Student: The target is a SnoaL-like domain-containing protein, and the binder is a 68-residue minibinder.

Target: MTTQQIADRLVELCRKGDFETAQKELYDESIVTIEPVETENFEKETRGLPAILSKGKKFYNMVETVYAITVSDPIVASHAIAFVLSMDLKMKEKDRINMAELCVYETRDGKVIYEHFFM

Starting binder: MYIEIENVDEVYEDFEEFANRLKEEMRDSDPETKEQYIKIAILLMEVYAQNYPNVEIDIEDARKLLSE

Folding the sequences together gives this model.
Amino acid sequence: MTTQQIADRLVELCRKGDFETAQKELYDESIVTIEPVETENFEKETRGLPAILSKGKKFYNMVETVYAITVSDPIVASHAIAFVLSMDLKMKEKDRINMAELCVYETRDGKVIYEHFFM
Amino acid sequence: MYIEIENVDEVYEDFEEFANRLKEEMRDSDPETKEQYIKIAILLMEVYAQNYPNVEIDIEDARKLLSE
Repeated sequence: MTTQQIADRLVELCRKGDFETAQKELYDESIVTIEPVETENFEKETRGLPAILSKGKKFYNMVETVYAITVSDPIVASHAIAFVLSMDLKMKEKDRINMAELCVYETRDGKVIYEHFFM
Repeated sequence: MYIEIENVDEVYEDFEEFANRLKEEMRDSDPETKEQYIKIAILLMEVYAQNYPNVEIDIEDARKLLSE
């Protein structure tokens, strides 16, 4: 897959909220993910596809309701993809929130090797 | 999220670190690709402005930093 093809597929799946399929299809086994900050529930850095899939399941279990997901059209460079992901959601035992993240991805050999979130 | 950006200096410190990384990627890129990297960096500042409305962010100042 080209970087553009990866971007189009990634945006398509994220708009559906199908983050697990995007990770399984598009991420390299040695993927590295960087969150904006370390929290009590999530490390700042996570390495390897199994760990990232487990992190996704943990996040999913903390969510009570997803009201909306918005993903901007992607910006694509040679080996980079960026878009804004916004979620309107309610976490269990928390107030409803709406936050936006810039999502930046690096590609190599037709796979995503690096994922960095900014808030 | 525990970290809050409380002032404009913190925003520009984060932006400069990210922009320096992108400048490394741009070094050998053609002009069209460089333009896309610049768009990515400006998009970060737009997200900061959306998430931290109490911080007065000037997108043009960010654009100038990328040109240096």

How does it sit?

Tutor: The structures and binding effects here are all computed estimates, not measurements. The binder's second helix lies across the target's strands, with Ile40, Leu43, Leu44 and Val47 covering a nonpolar patch formed by target Ile75, Ala82, Val84, Leu102 and Phe118. From the first helix, Phe18 contacts target Val104 and Phe118, and Arg21 forms a salt bridge with target Glu106.

Student: What does the binder substitution pair p.Tyr2Phe/p.Leu44Asp do?

Tutor: Tyr2, in the N-terminal loop, grazes target Thr39, and Leu44 rests on target Leu102 and Phe118. The variant is predicted to bind more weakly, with no reliable pose. Burying a charged aspartate is probably costly, though the two effects can't be separated.

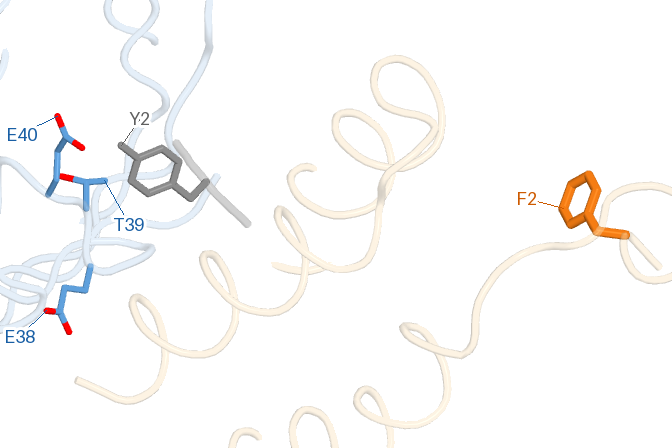
The p.Tyr2Phe site near target Glu38, Thr39 and Glu40, with the old side chain gray, the new one orange and target residues blue. In every panel, a dashed line is a polar contact in that particular model; a bond that most other predictions lack is treated as absent in the text.

Student: And p.Ile3Phe?

Tutor: Ile3, in the same loop, touches target Val37. This step is predicted to bind more tightly and becomes the current lead. Phe3 meets target Ile97, Met99 and Met119 instead, so the larger ring seems to reach a different nonpolar surface.

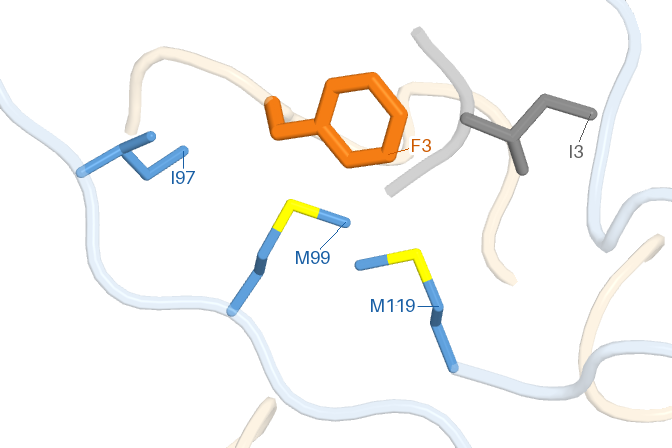
The p.Ile3Phe site with target Ile97, Met99 and Met119.

Student: What about p.Phe18Leu/p.Ile40Arg?

Tutor: Phe18 lies against target Val104 and Phe118, and Ile40 against target Ile75 and Ala82. Predicted binding is much weaker, and the placement is uncertain. I suspect the long, charged arginine suits that greasy patch poorly.

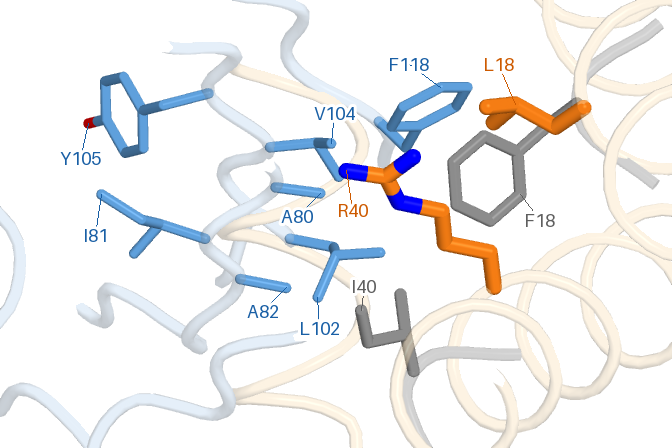
The p.Phe18Leu/p.Ile40Arg sites near target Ala82, Leu102, Val104 and Phe118.

Student: How does p.Tyr52Ser fare?

Tutor: Tyr52, just past the second helix, leans on target Met119 and hydrogen-bonds to its backbone. The variant is predicted to bind more weakly. No dependable pose emerges, but serine is probably too short to keep either contact.

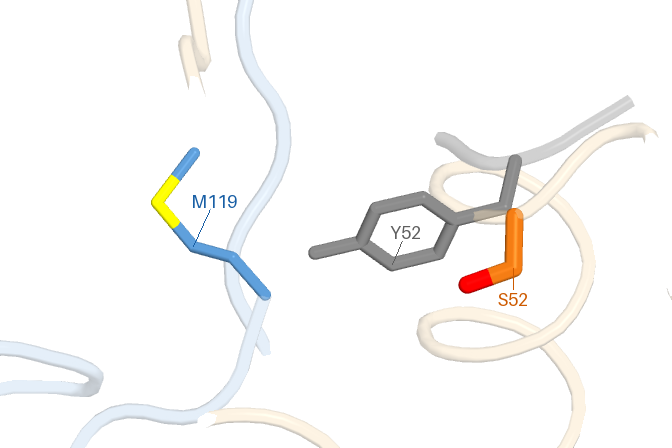
The p.Tyr52Ser site beside target Met119.

Student: What happens with p.Leu43Phe/p.Leu44Tyr?

Tutor: Leu43 covers target Ile75, Val84 and Leu102, while Leu44 covers target Leu102 and Phe118. The pair is expected to bind far more weakly, with no clear docking position. Two aromatic rings may be too bulky for the helix to lie flat.

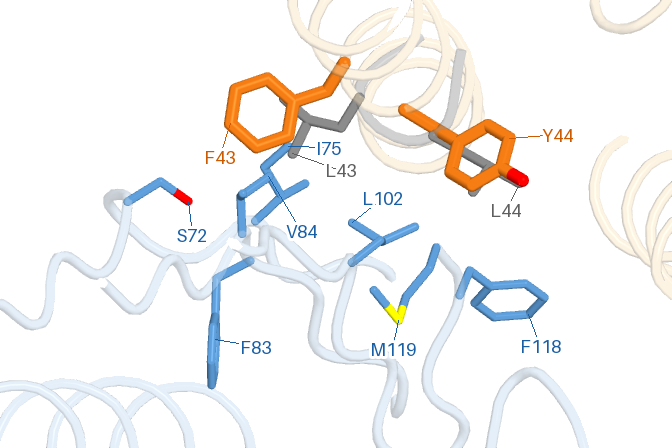
The p.Leu43Phe/p.Leu44Tyr sites near target Ile75, Val84, Leu102 and Phe118.

Student: And p.Tyr2Phe/p.Val47Glu?

Tutor: In the current lead, Tyr2 brushes target Ile97, and Val47 sits against target Val84, Glu101 and Met119. Much weaker binding is predicted, and the pose is unresolved. A glutamate could be both partly buried and repelled by target Glu101, although it isn't tested alone.

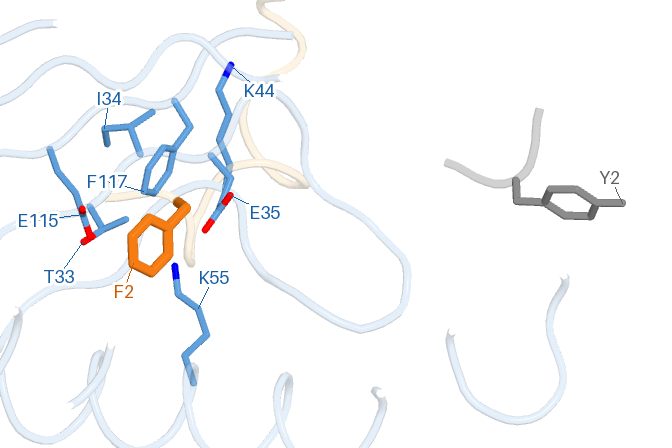
The p.Tyr2Phe site near target Ile34, Glu35 and Phe117.

Student: What of p.Glu10Trp/p.Lys39Val?

Tutor: Glu10, in the first helix, touches target Val37 and forms a salt bridge with target Lys44. Lys39, in the second, lies on target Ile75. The variant is predicted to bind much more weakly and has no trustworthy pose. Tryptophan cannot make the salt bridge and valine is less suited to helices, so either could contribute.

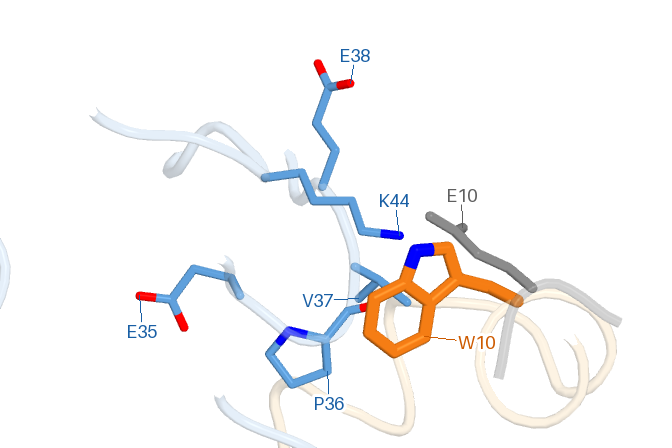
The p.Glu10Trp site near target Pro36, Val37 and Lys44.

Student: Next is p.Leu44Met/p.Tyr48Asp.

Tutor: Leu44 contacts target Leu102 and Phe118, and Tyr48, a helical turn later, contacts target Met119. Predicted binding weakens sharply, leaving the placement in doubt. Methionine stays nonpolar, so my guess is the aspartate, which trades a ring for a negative charge near the end of the target chain.

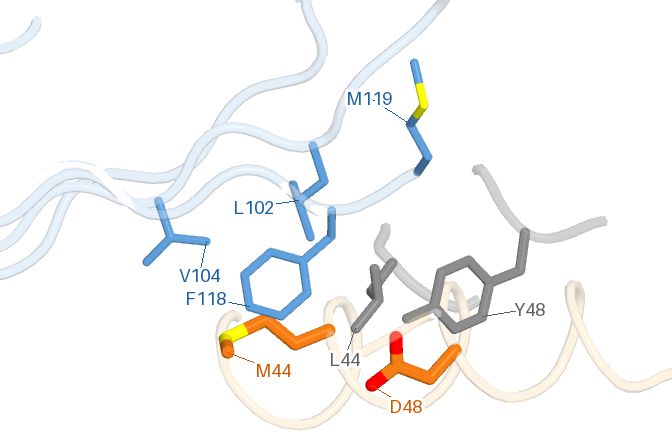
The p.Leu44Met/p.Tyr48Asp sites near target Leu102, Phe118 and Met119.

Student: How about p.Arg21Lys/p.Val47Ile?

Tutor: Arg21 now only skims target Tyr114 and His116, while Val47 nestles against target Val84, Glu101 and Met119. This step is predicted to bind more weakly, without a convincing pose. Both substitutions are conservative, and the contacts offer no clear explanation.

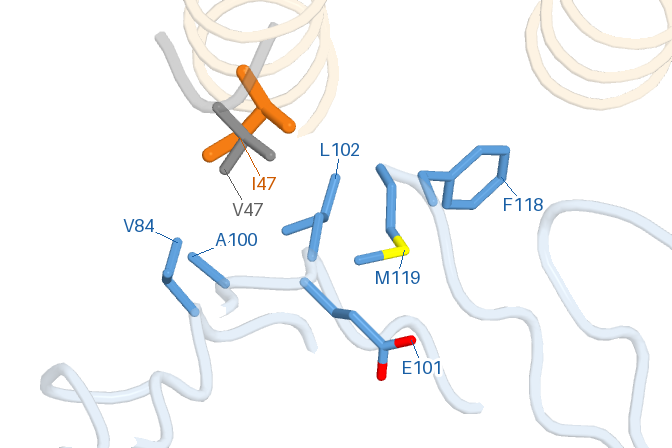
The p.Val47Ile site near target Val84, Glu101 and Met119.

Student: And p.Ile40Leu/p.Gln50Met?

Tutor: Ile40 rests on target Ile75 and Ala82, and Gln50, late in the second helix, hardly reaches target Ala100. The prediction is much weaker binding, with no settled arrangement. Leucine branches differently from isoleucine, so shape may matter at position 40, but methionine could share the blame.

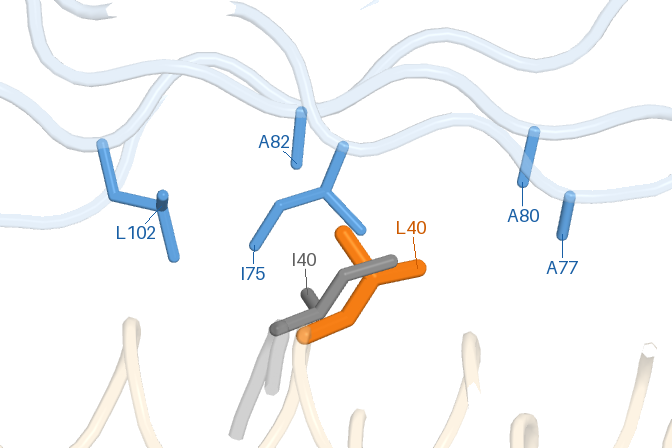
The p.Ile40Leu site near target Ile75, Ala82 and Leu102.

Student: What does p.Tyr2Ile/p.Phe18Gly do?

Tutor: Tyr2 has a glancing contact with target Ile97, and Phe18 presses on target Val104 and Phe118. The pair is predicted to bind much more tightly and becomes the current lead. Ile2 contacts target Thr39, while Gly18 scarcely meets target Phe118. Binder Val11 and Asp14 gain contacts with target Val37 and Pro36 respectively, and Arg21 hydrogen-bonds to target Tyr114, though Tyr52 loses its hydrogen bond. Removing the ring may let the first helix settle closer, but neither substitution can be credited alone.

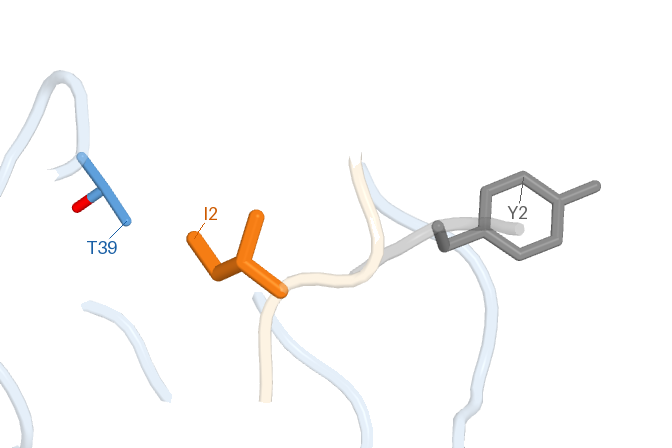
The p.Tyr2Ile site beside target Thr39.

Student: What about p.Gln50Leu?

Tutor: Gln50 still just grazes target Ala100. Predicted binding is about the same, so the current lead stays. Leu50 makes equally little contact, and binder Phe3 loses touch with target Ile97. Position 50 seems too peripheral to reward a nonpolar side chain.

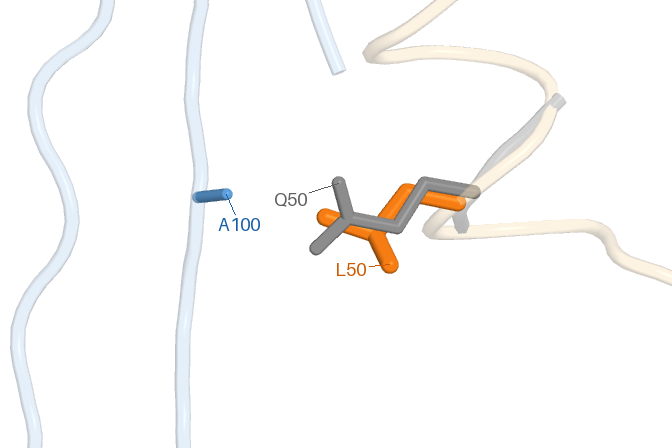
The p.Gln50Leu site beside target Ala100.

Student: And p.Arg21Lys/p.Lys39Arg?

Tutor: Arg21 has a salt bridge to target Glu106 and a hydrogen bond to target Tyr114, while Lys39 lies along target Ile75. The variant is expected to bind far more weakly, and its pose is unreliable. Both charges are preserved, and the contacts don't explain so large a drop.

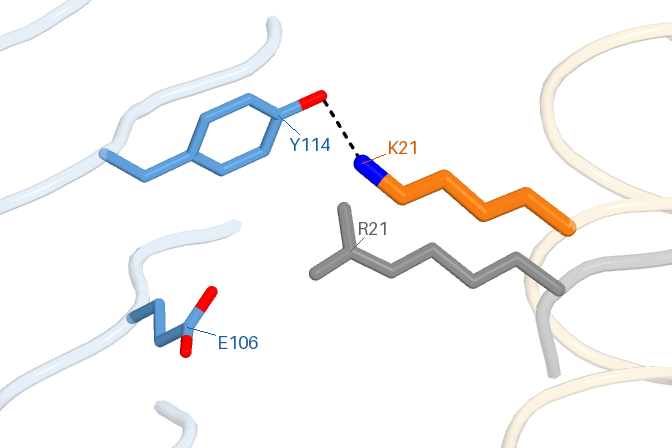
The p.Arg21Lys site with target Glu106 and Tyr114.

Student: How does p.Glu6Thr/p.Tyr48His fare?

Tutor: Glu6, in the N-terminal loop, has no consistent target contact, and Tyr48 now only brushes target Met119. This step is predicted to bind more tightly, making it the current lead. Thr6 lightly touches target Val37 and Met119, while His48 sits against that methionine and hydrogen-bonds to its backbone. Binder Met1 gains target Phe19, Leu85 and Phe117, though Phe3 loses target Ile97 and Asn51 loses target Met119. The new hydrogen bond and a better-seated N-terminus could both help.

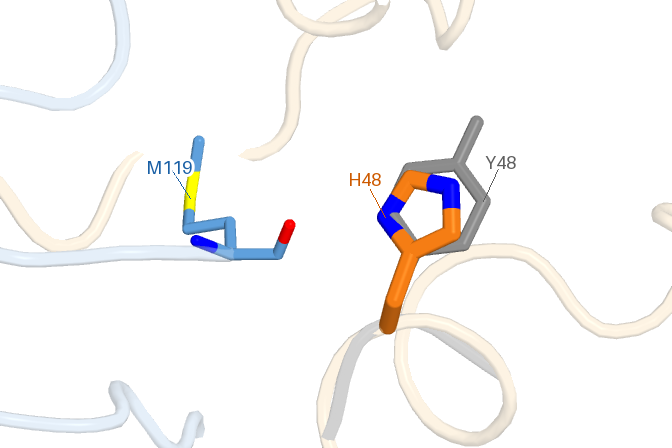
The p.Tyr48His site beside target Met119.

Student: What happens with p.Arg21Lys/p.Gln36Asn?

Tutor: Arg21 engages target Glu106 and Tyr114. Gln36, in the second helix, touches target Ile75, Val76 and Ala77 and hydrogen-bonds to the Val76 backbone. Predicted binding is essentially unchanged, and the pair isn't kept. Lys21 retains the salt bridge but not the tyrosine contacts, and Asn36 retains the hydrogen bond. Binder Glu4 gains hydrogen bonds to target Thr39 and Asn41, while Tyr37 loses one to target Ala77. Lysine can apparently serve here, so its partners, or the different lead, may explain the earlier losses.

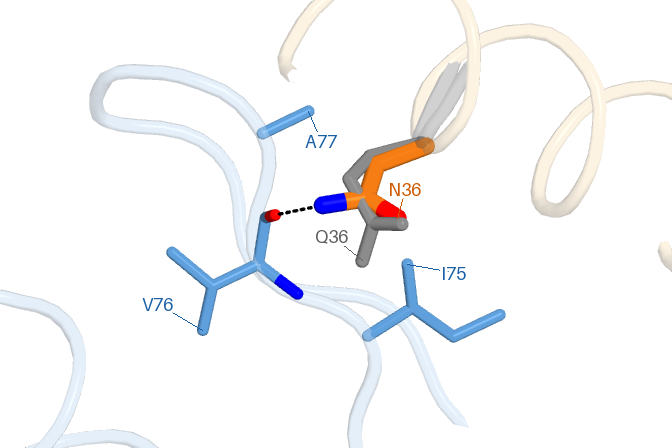
The p.Gln36Asn site with target Ile75, Val76 and Ala77.

Student: And p.Glu10Ala?

Tutor: Glu10 now makes only faint contact with target Pro36 and Val37. The variant is predicted to bind more weakly. Ala10 rests on target Val37 and binder Val11 gains target Met119, but Phe3 loses target Leu85, Ile5 loses target Ile97, and Tyr37 loses its hydrogen bond. A small local gain may shift the binder at the expense of other contacts.

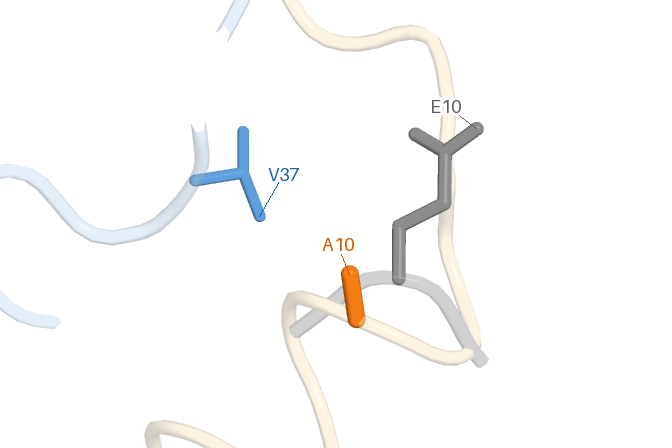
The p.Glu10Ala site beside target Val37.

Student: What of p.Gln36His/p.Lys39Ala?

Tutor: Gln36 lies along target Ile75 to Ala77, bonded to the Val76 backbone, and Lys39 skims target Ile75. Much weaker binding is predicted, with no credible pose. Histidine may not reproduce a hydrogen bond that both amides make. However, every variant replacing Lys39 also fares far worse, so the cause stays open.

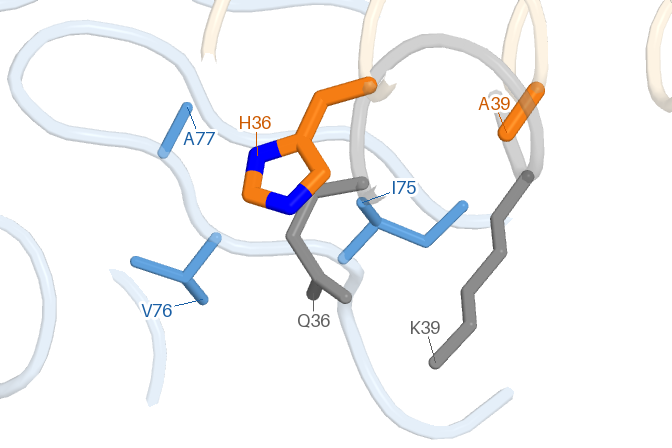
The p.Gln36His/p.Lys39Ala sites near target Ile75, Val76 and Ala77.

Student: And p.Ile2Leu/p.Phe3Tyr?

Tutor: Ile2 contacts target Glu35, Pro36 and Phe42, and Phe3 sits among target Leu85, Met87, Leu89, Met99 and Glu101. The pair is predicted to bind more weakly. Leu2 trades target Phe42 for Thr39, and Tyr3 moves to target Met62, Met91, Lys94 and Ile97. Binder Ile5 shifts from target Ile97 to Val37 and Met119, and Tyr37 loses its hydrogen bond. The added hydroxyl may be unwelcome in that largely nonpolar pocket, displacing the loop.

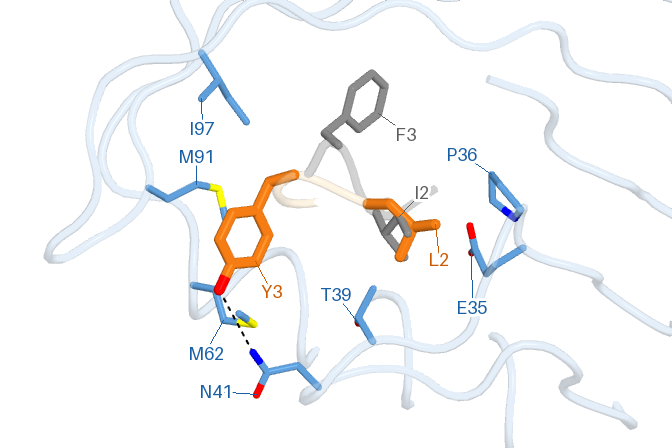
The p.Ile2Leu/p.Phe3Tyr sites with target Glu35, Pro36, Thr39, Met62, Met91 and Ile97.

Student: Which design comes out best overall?

Tutor: The one carrying p.Tyr2Ile/p.Ile3Phe/p.Glu6Thr/p.Phe18Gly/p.Tyr48His. It is predicted to bind much more tightly than the start, with a confidently modelled interface.

Final binder: MIFEITNVDEVYEDFEEGANRLKEEMRDSDPETKEQYIKIAILLMEVHAQNYPNVEIDIEDARKLLSE

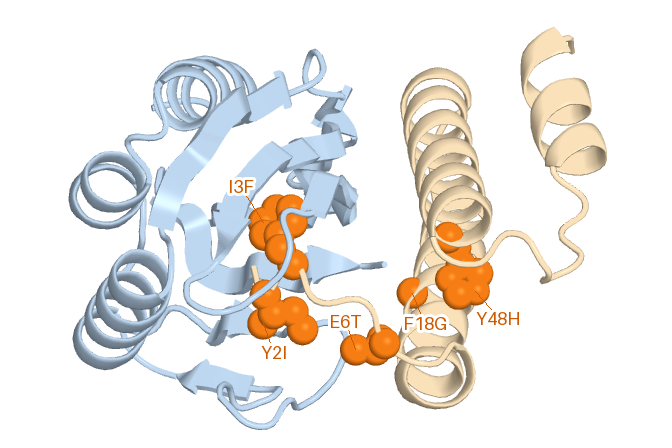
The whole final complex, with the target pale blue, the binder pale orange and side chains that differ from the start as orange spheres.

Student: So what does this target want from a binder?

Tutor: The predictions favor aliphatic side chains at binder Ile40, Leu43, Leu44 and Val47, covering the target's strands. They also favor a nonpolar N-terminus, with Met1 on target Phe19, Leu85 and Phe117, Ile2 on target Pro36 and Phe42, and phenylalanine at position 3 among target Leu85, Met87, Leu89 and Met99. Glycine at 18 does well, at least alongside Ile2.

Around that core, they favor polar anchors: Asp14 pairing with target Lys44, a positive charge at 21 for target Glu106, an amide at 36 for the target's Val76 backbone, and His48 bonding to target Met119, with Tyr52 alongside.

They argue against charges or aromatic bulk in the second helix's core, serine at 52, alanine at 10, and probably tyrosine at 3 or replacing Lys39. Most of these warnings come from paired substitutions, so they are firmer for the combinations than for any one residue.